Biochemist: This site on the bacterial N-acyltransferase YncA sets an exposed strand beside a helix, mixing backbone groups, hydrophobic side chains and both kinds of charge. How does a 64-residue minibinder accommodate them all?

The target sequence is MKLRQYQSKDCGGMSELFYDTVHTVNRRDYTEEQICAWADGHVDPDVWNRSFLEHFTVIAEDNGTLVGFGDMAKDGYLDRLYVHRDHQGKGIGRALCDCMEQWYREKGMAGDRDGSPHEVTSDTATSHRAMPHRVTTHASITARPFFEQRGYRVVKEQQVERSGQMLTNYVMVKDL

The starting binder is MKTKYVVAIVTDKDGNELELEFYYDEDTLREALDLLYAMLLGYVRGGDVSKIKRVRIELREEDE

Predicted complex (target, then binder):
Amino acid sequence: MKLRQYQSKDCGGMSELFYDTVHTVNRRDYTEEQICAWADGHVDPDVWNRSFLEHFTVIAEDNGTLVGFGDMAKDGYLDRLYVHRDHQGKGIGRALCDCMEQWYREKGMAGDRDGSPHEVTSDTATSHRAMPHRVTTHASITARPFFEQRGYRVVKEQQVERSGQMLTNYVMVKDL
Amino acid sequence: MKTKYVVAIVTDKDGNELELEFYYDEDTLREALDLLYAMLLGYVRGGDVSKIKRVRIELREEDE
């Protein structure tokens, strides 16, 4: 298995993996109408490519075949995580999340030395040292158990509207 | 124009390999190495260290 950084040429394959995963894996927890609203077969490739380039985006390959991906925004928002239906339960999601979580942990360590940690008073500095690197994600019903096993906790259940459908997801957090 | 990667190859005692690849340029090699090191620590934390046989780190280049 290989984990590698996103390149713009990957965007088409990731869109296909997204569609296939939603229409197979997520079908167990959502209605057909909700599935079609979530993944309608048309992703704006310019929007997706821009977000992947702005985020820390990781590709999982098995023998040259795209089998999973995930991306995390600079503020620790885990935006997307998709693993091919035929590669579930093989540790791919774990490897992707380990990579993204470590990237975010290191971003805070690797010299993000702006004025906040160093210019605050000792009382505020003590508060800052107590603040964890917090990862947030909006987990599907299907993905919630996976994130719970990784030490995320639900802080909010919510409904999101997509094309006239209401889809349940969970705001989940993990302190790194 | 060449694309540069830092690569870590983790081999376990059963012969399975995990590869981690990150792009770098003249200004970002240190960041790529720090990230690679962090990934290896995360792998060690989440896995069974006694199964690791070899860790190899390489710098690679490709034309494209």

Structural biologist: Every structure and change in binding here is computed, and none is measured. The binder's second strand pairs with target M1, L3 and Q5, while its first helix lies against the target helix spanning R94 to K107. Each mutant is compared with the reference, the best design so far.

Biochemist: What does E21K do, on that second strand?

Structural biologist: It ranks lower. Binder E21 forms a salt bridge with target K2, rests against K2 and R4, and makes backbone hydrogen bonds with L3 and Q5. Lysine may be repelled there, but the mutant has no reliable pose to inspect.

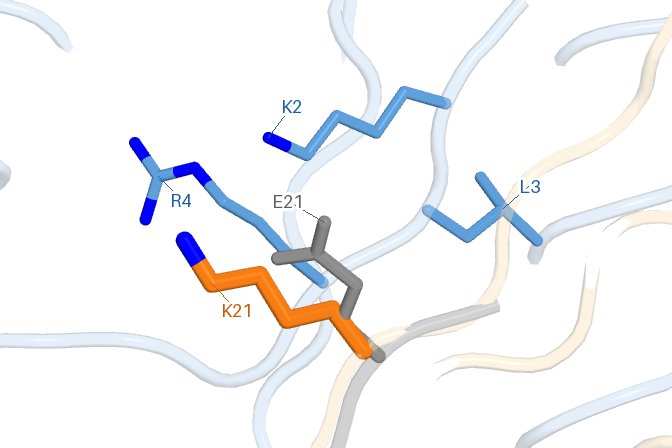
E21K is shown with the old side chain in gray, the new one in orange and target K2, L3 and R4 in blue. Here and below, any dashes link polar atoms that lie close in one sampled model; the description keeps to bonds found in a majority of the models.

Biochemist: And an uncharged ring, E21Y?

Structural biologist: That also scores below the reference. Its placement is uncertain, so I can only suggest that the ring fits poorly beside target K2 and R4.

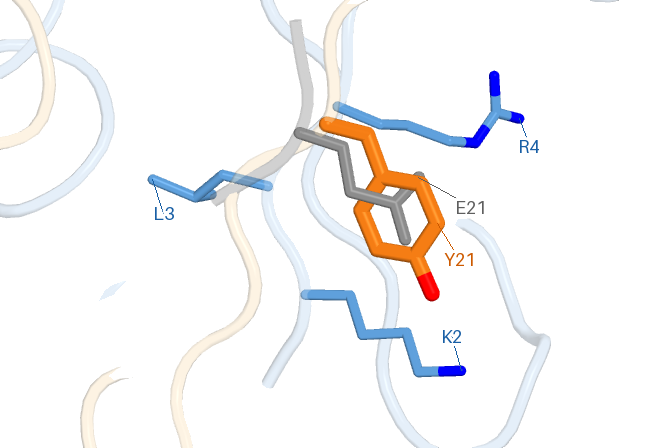
E21Y is shown with target K2, L3 and R4.

Biochemist: What about E21P?

Structural biologist: Predicted affinity is far lower, with no dependable pose. Proline lacks an amide hydrogen and restricts the backbone, which probably disrupts pairing with the target strand.

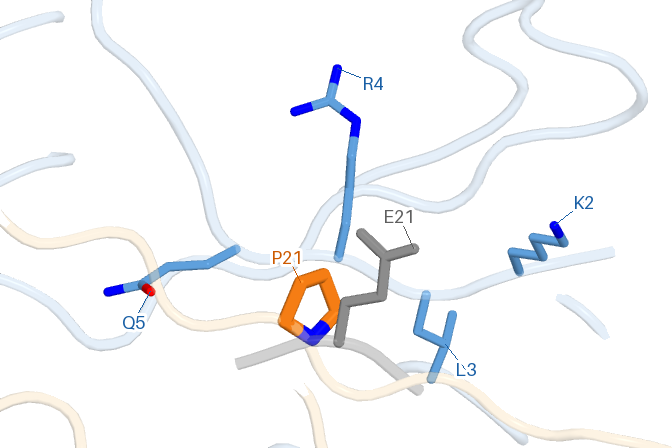
E21P appears beside target K2, L3, R4 and Q5.

Biochemist: How does G42Y fare, in the first helix?

Structural biologist: It ranks about level, so we keep glycine. Glycine grazes target Q102, whereas tyrosine lies against D98 and hydrogen-bonds to it. Binder E19 gains a salt bridge to target K2, but binder G46 loses its backbone hydrogen bond to R94. The changes may cancel.

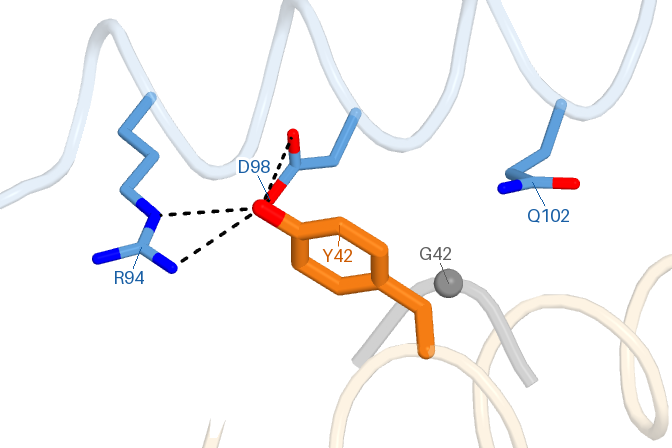
G42Y is shown with target R94, D98 and Q102.

Biochemist: And E19D, on the strand?

Structural biologist: It is predicted to be harmless, with no gain worth keeping. Aspartate retains the backbone bonds to target M1 and L3 and the contact with K2, suggesting that the extra length matters little.

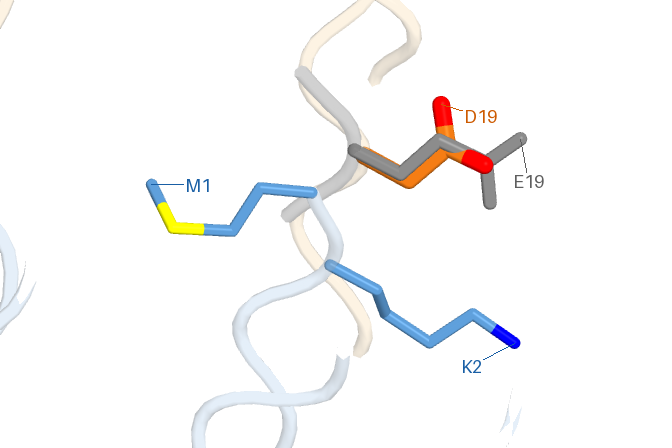
E19D appears beside target M1 and K2.

Biochemist: What happens with A38L, in the helix?

Structural biologist: Predicted affinity hardly moves, and alanine stays. Alanine touches target E106; leucine also reaches K107, and binder M39 picks up target L3. Extra contact alone seems insufficient.

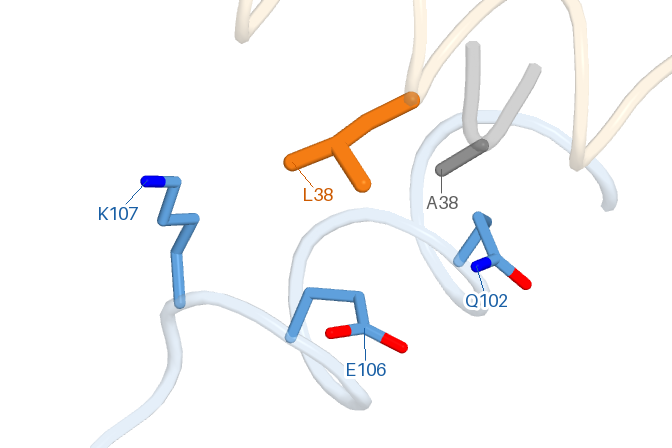
A38L is shown with target Q102, E106 and K107.

Biochemist: Further along that helix, R45Y?

Structural biologist: It scores about the same and is not kept. It removes a positive charge near target R105, but tyrosine finds no lasting partner. The binder also shifts, gaining contacts with target Q102 and D98 while losing hydrogen bonds to Q5 and R94.

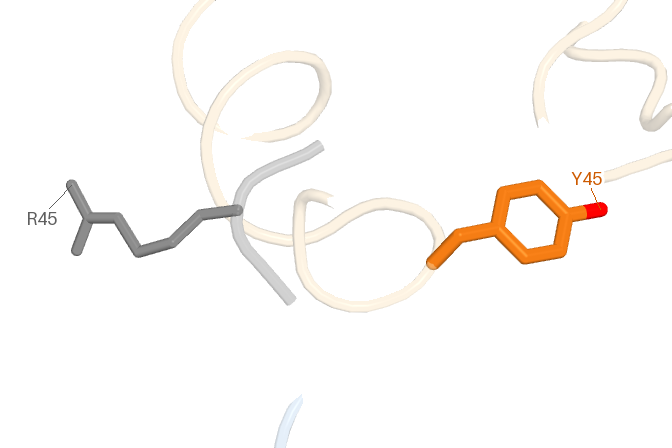
R45Y is shown with the old binder laid onto the new pose and no target residue close enough to draw.

Biochemist: What about G47R, in the following loop?

Structural biologist: It ranks higher and becomes the reference. Glycine only brushes target R94, while arginine lies against it and forms a salt bridge with D98. Those gains presumably outweigh having two positive charges close together.

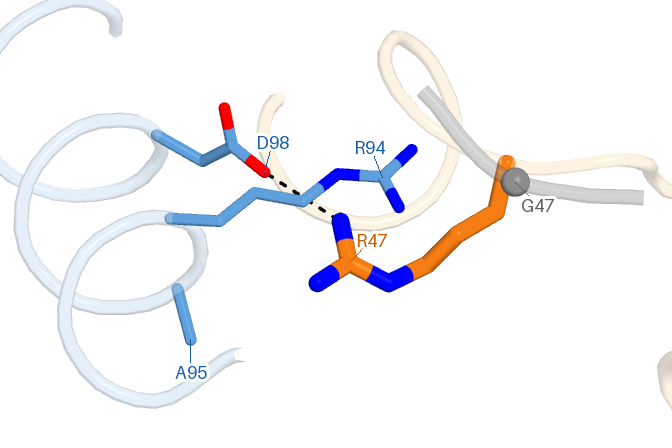
G47R appears beside target R94, A95 and D98.

Biochemist: Back in the helix, A38I?

Structural biologist: It is predicted to strengthen binding, and we carry it forward. Isoleucine keeps alanine's contact with target E106 and adds Q102 and W103. Since leucine made no difference on the earlier reference, shape may matter more than size.

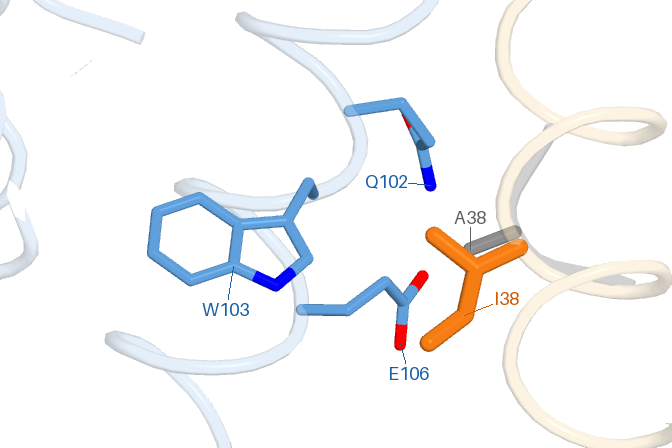
A38I is shown with target Q102, W103 and E106.

Biochemist: How does E21D compare?

Structural biologist: It scores below the reference. The salt bridge to target K2 survives, but the R4 contact and the backbone bond to Q5 disappear, as does binder E17's bond to target M1. Charge alone apparently cannot preserve the pairing.

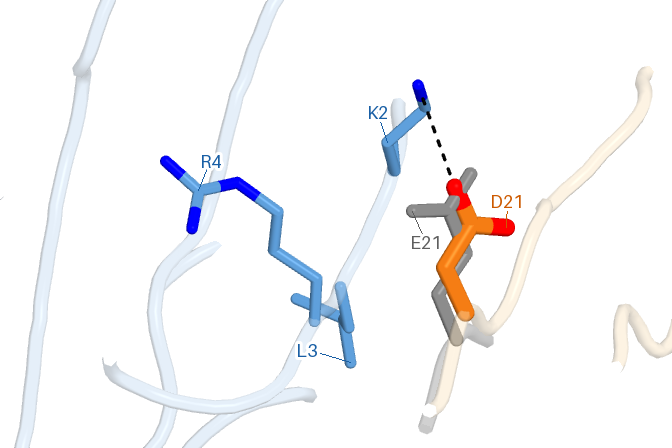
E21D appears beside target K2, L3 and R4.

Biochemist: And E21I?

Structural biologist: Predicted affinity is higher, making this the reference. Isoleucine gives up the salt bridge but still rests against target K2 and R4 and keeps the backbone bonds to L3 and Q5. Some helix contacts also rearrange. Branched at its beta carbon, isoleucine favors strands and can cover the hydrocarbon stems of lysine and arginine, a plausible advantage over the other residues tried here.

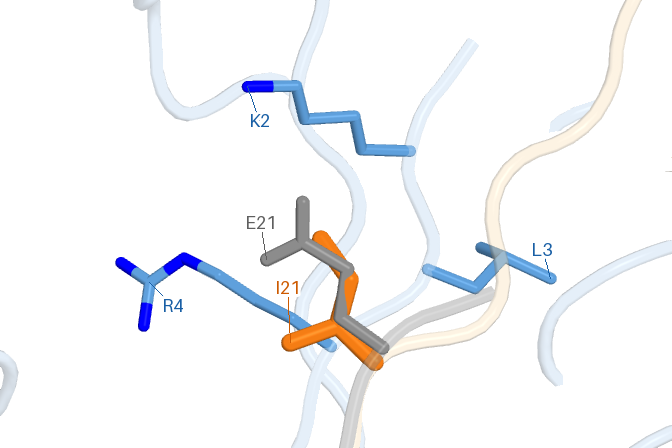
E21I is shown with target K2, L3 and R4.

Biochemist: What do F22I on the strand and Y37R in the helix do together?

Structural biologist: The pair is predicted to be helpful, and both stay. Binder I22 keeps phenylalanine's contact with target Q5 but loses F56. Binder R37 forms a salt bridge with target E106, where tyrosine had no stable partner. Nearby packing changes too, and neither mutation can be credited alone.

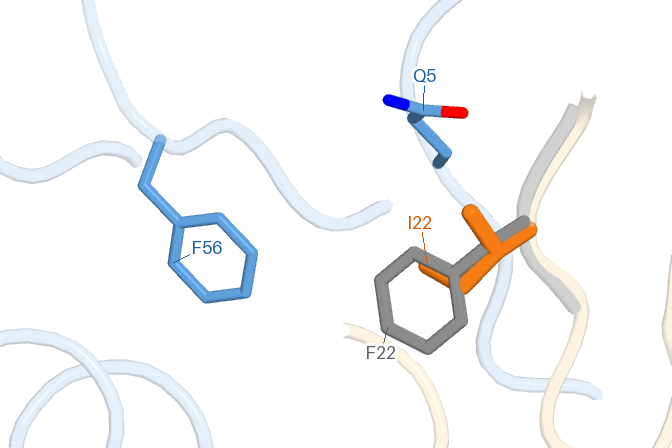
F22I appears beside target Q5 and F56.

Biochemist: What about M39F, in the helix?

Structural biologist: It is predicted to weaken binding. Methionine sits against target L3, F56 and C99; phenylalanine also reaches R4 and V58. However, target K107 loses its salt bridge with binder D34 and its contact with binder I38. The rigid ring may keep the helix from settling.

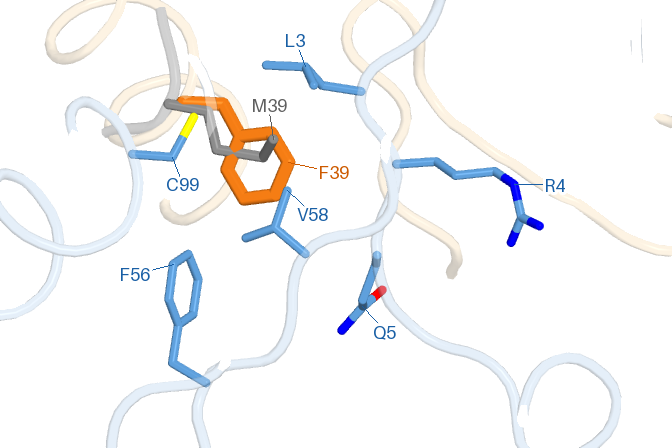
M39F is shown with target L3, R4, Q5, F56, V58 and C99.

Biochemist: And L20V on the strand, combined with I38M?

Structural biologist: That mutant ranks lower. Valine scarcely reaches target L3, which leucine covered, and binder M39 loses L3 too, although binder L18 gains it. Binder M38 keeps target W103, E106 and K107 but loses Q102. Either mutation, or both, could be responsible.

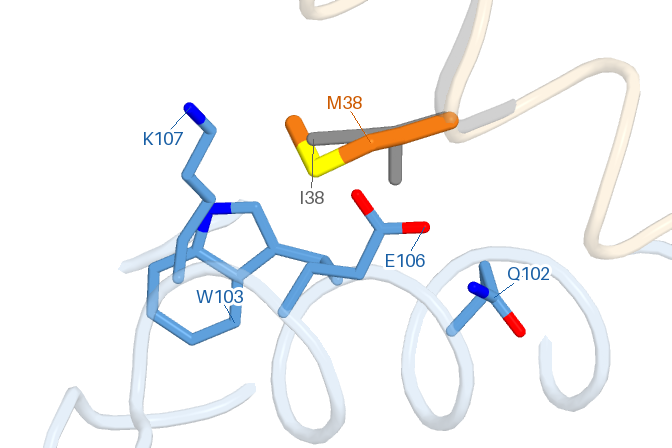
I38M appears beside target Q102, W103, E106 and K107.

Biochemist: What happens on reverting the loop with R47G?

Structural biologist: It scores about level, so arginine stays. Glycine loses the contact with target R94 and the salt bridge to D98. The contacts don't explain why arginine helped earlier yet seems dispensable now.

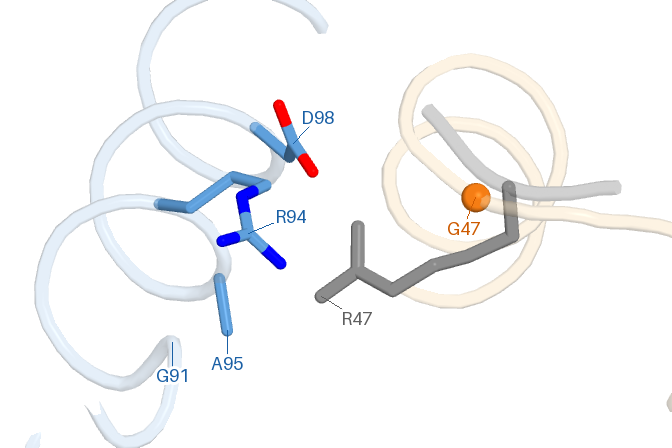
R47G is shown with target G91, R94, A95 and D98.

Biochemist: And G42I, in the helix?

Structural biologist: It ranks far lower, and the binder cannot be placed with confidence. Glycine sits just within reach of target D98 and Q102. Tyrosine was tolerated on the starting design, so the trouble may be branching close to the backbone, or less room in this reference.

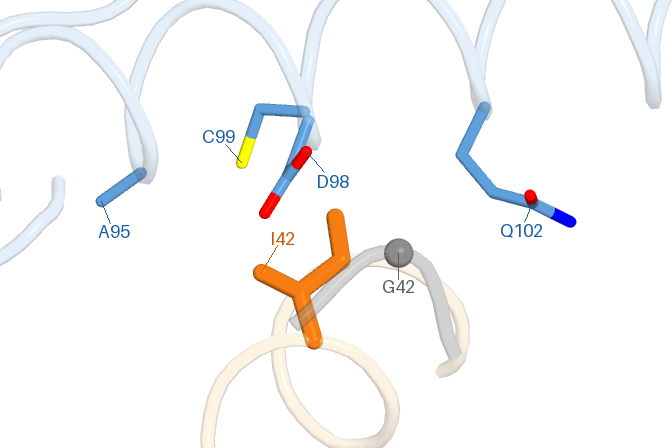
G42I appears beside target A95, D98, C99 and Q102.

Biochemist: Which design is best overall?

Structural biologist: The one carrying E21I, F22I, Y37R, A38I and G47R. It ranks far above the start, and its interface is predicted with confidence.

Its sequence is MKTKYVVAIVTDKDGNELELIIYYDEDTLREALDLLRIMLLGYVRGRDVSKIKRVRIELREEDE

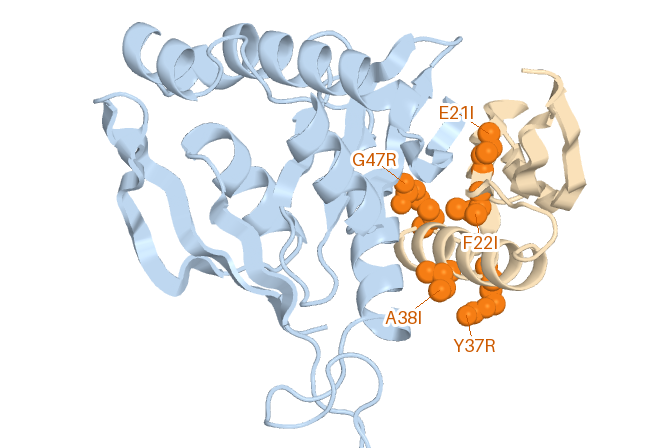
The final complex shows the target in pale blue, the binder in pale orange and side chains that differ from the start as orange spheres.

Biochemist: So what does this target want from a binder?

Structural biologist: The predictions favor a strand that pairs with target M1, L3 and Q5 through the backbone of binder positions 17, 19, 21 and 23. Isoleucine is preferred at 21, either acidic residue serves at 19, and binder L20 covers target L3.

On the binder helix, they favor isoleucine at 38 against target Q102 and W103, and flexible methionine at 39 against L3, F56 and C99. Around these, binder D34, R37 and R47 meet opposite charges on target K107, E106 and D98, though no single salt bridge is shown to be essential.

They disfavor proline at 21 and isoleucine at 42 most strongly, followed by lysine, tyrosine or aspartate at 21, phenylalanine at 39, and L20V combined with I38M.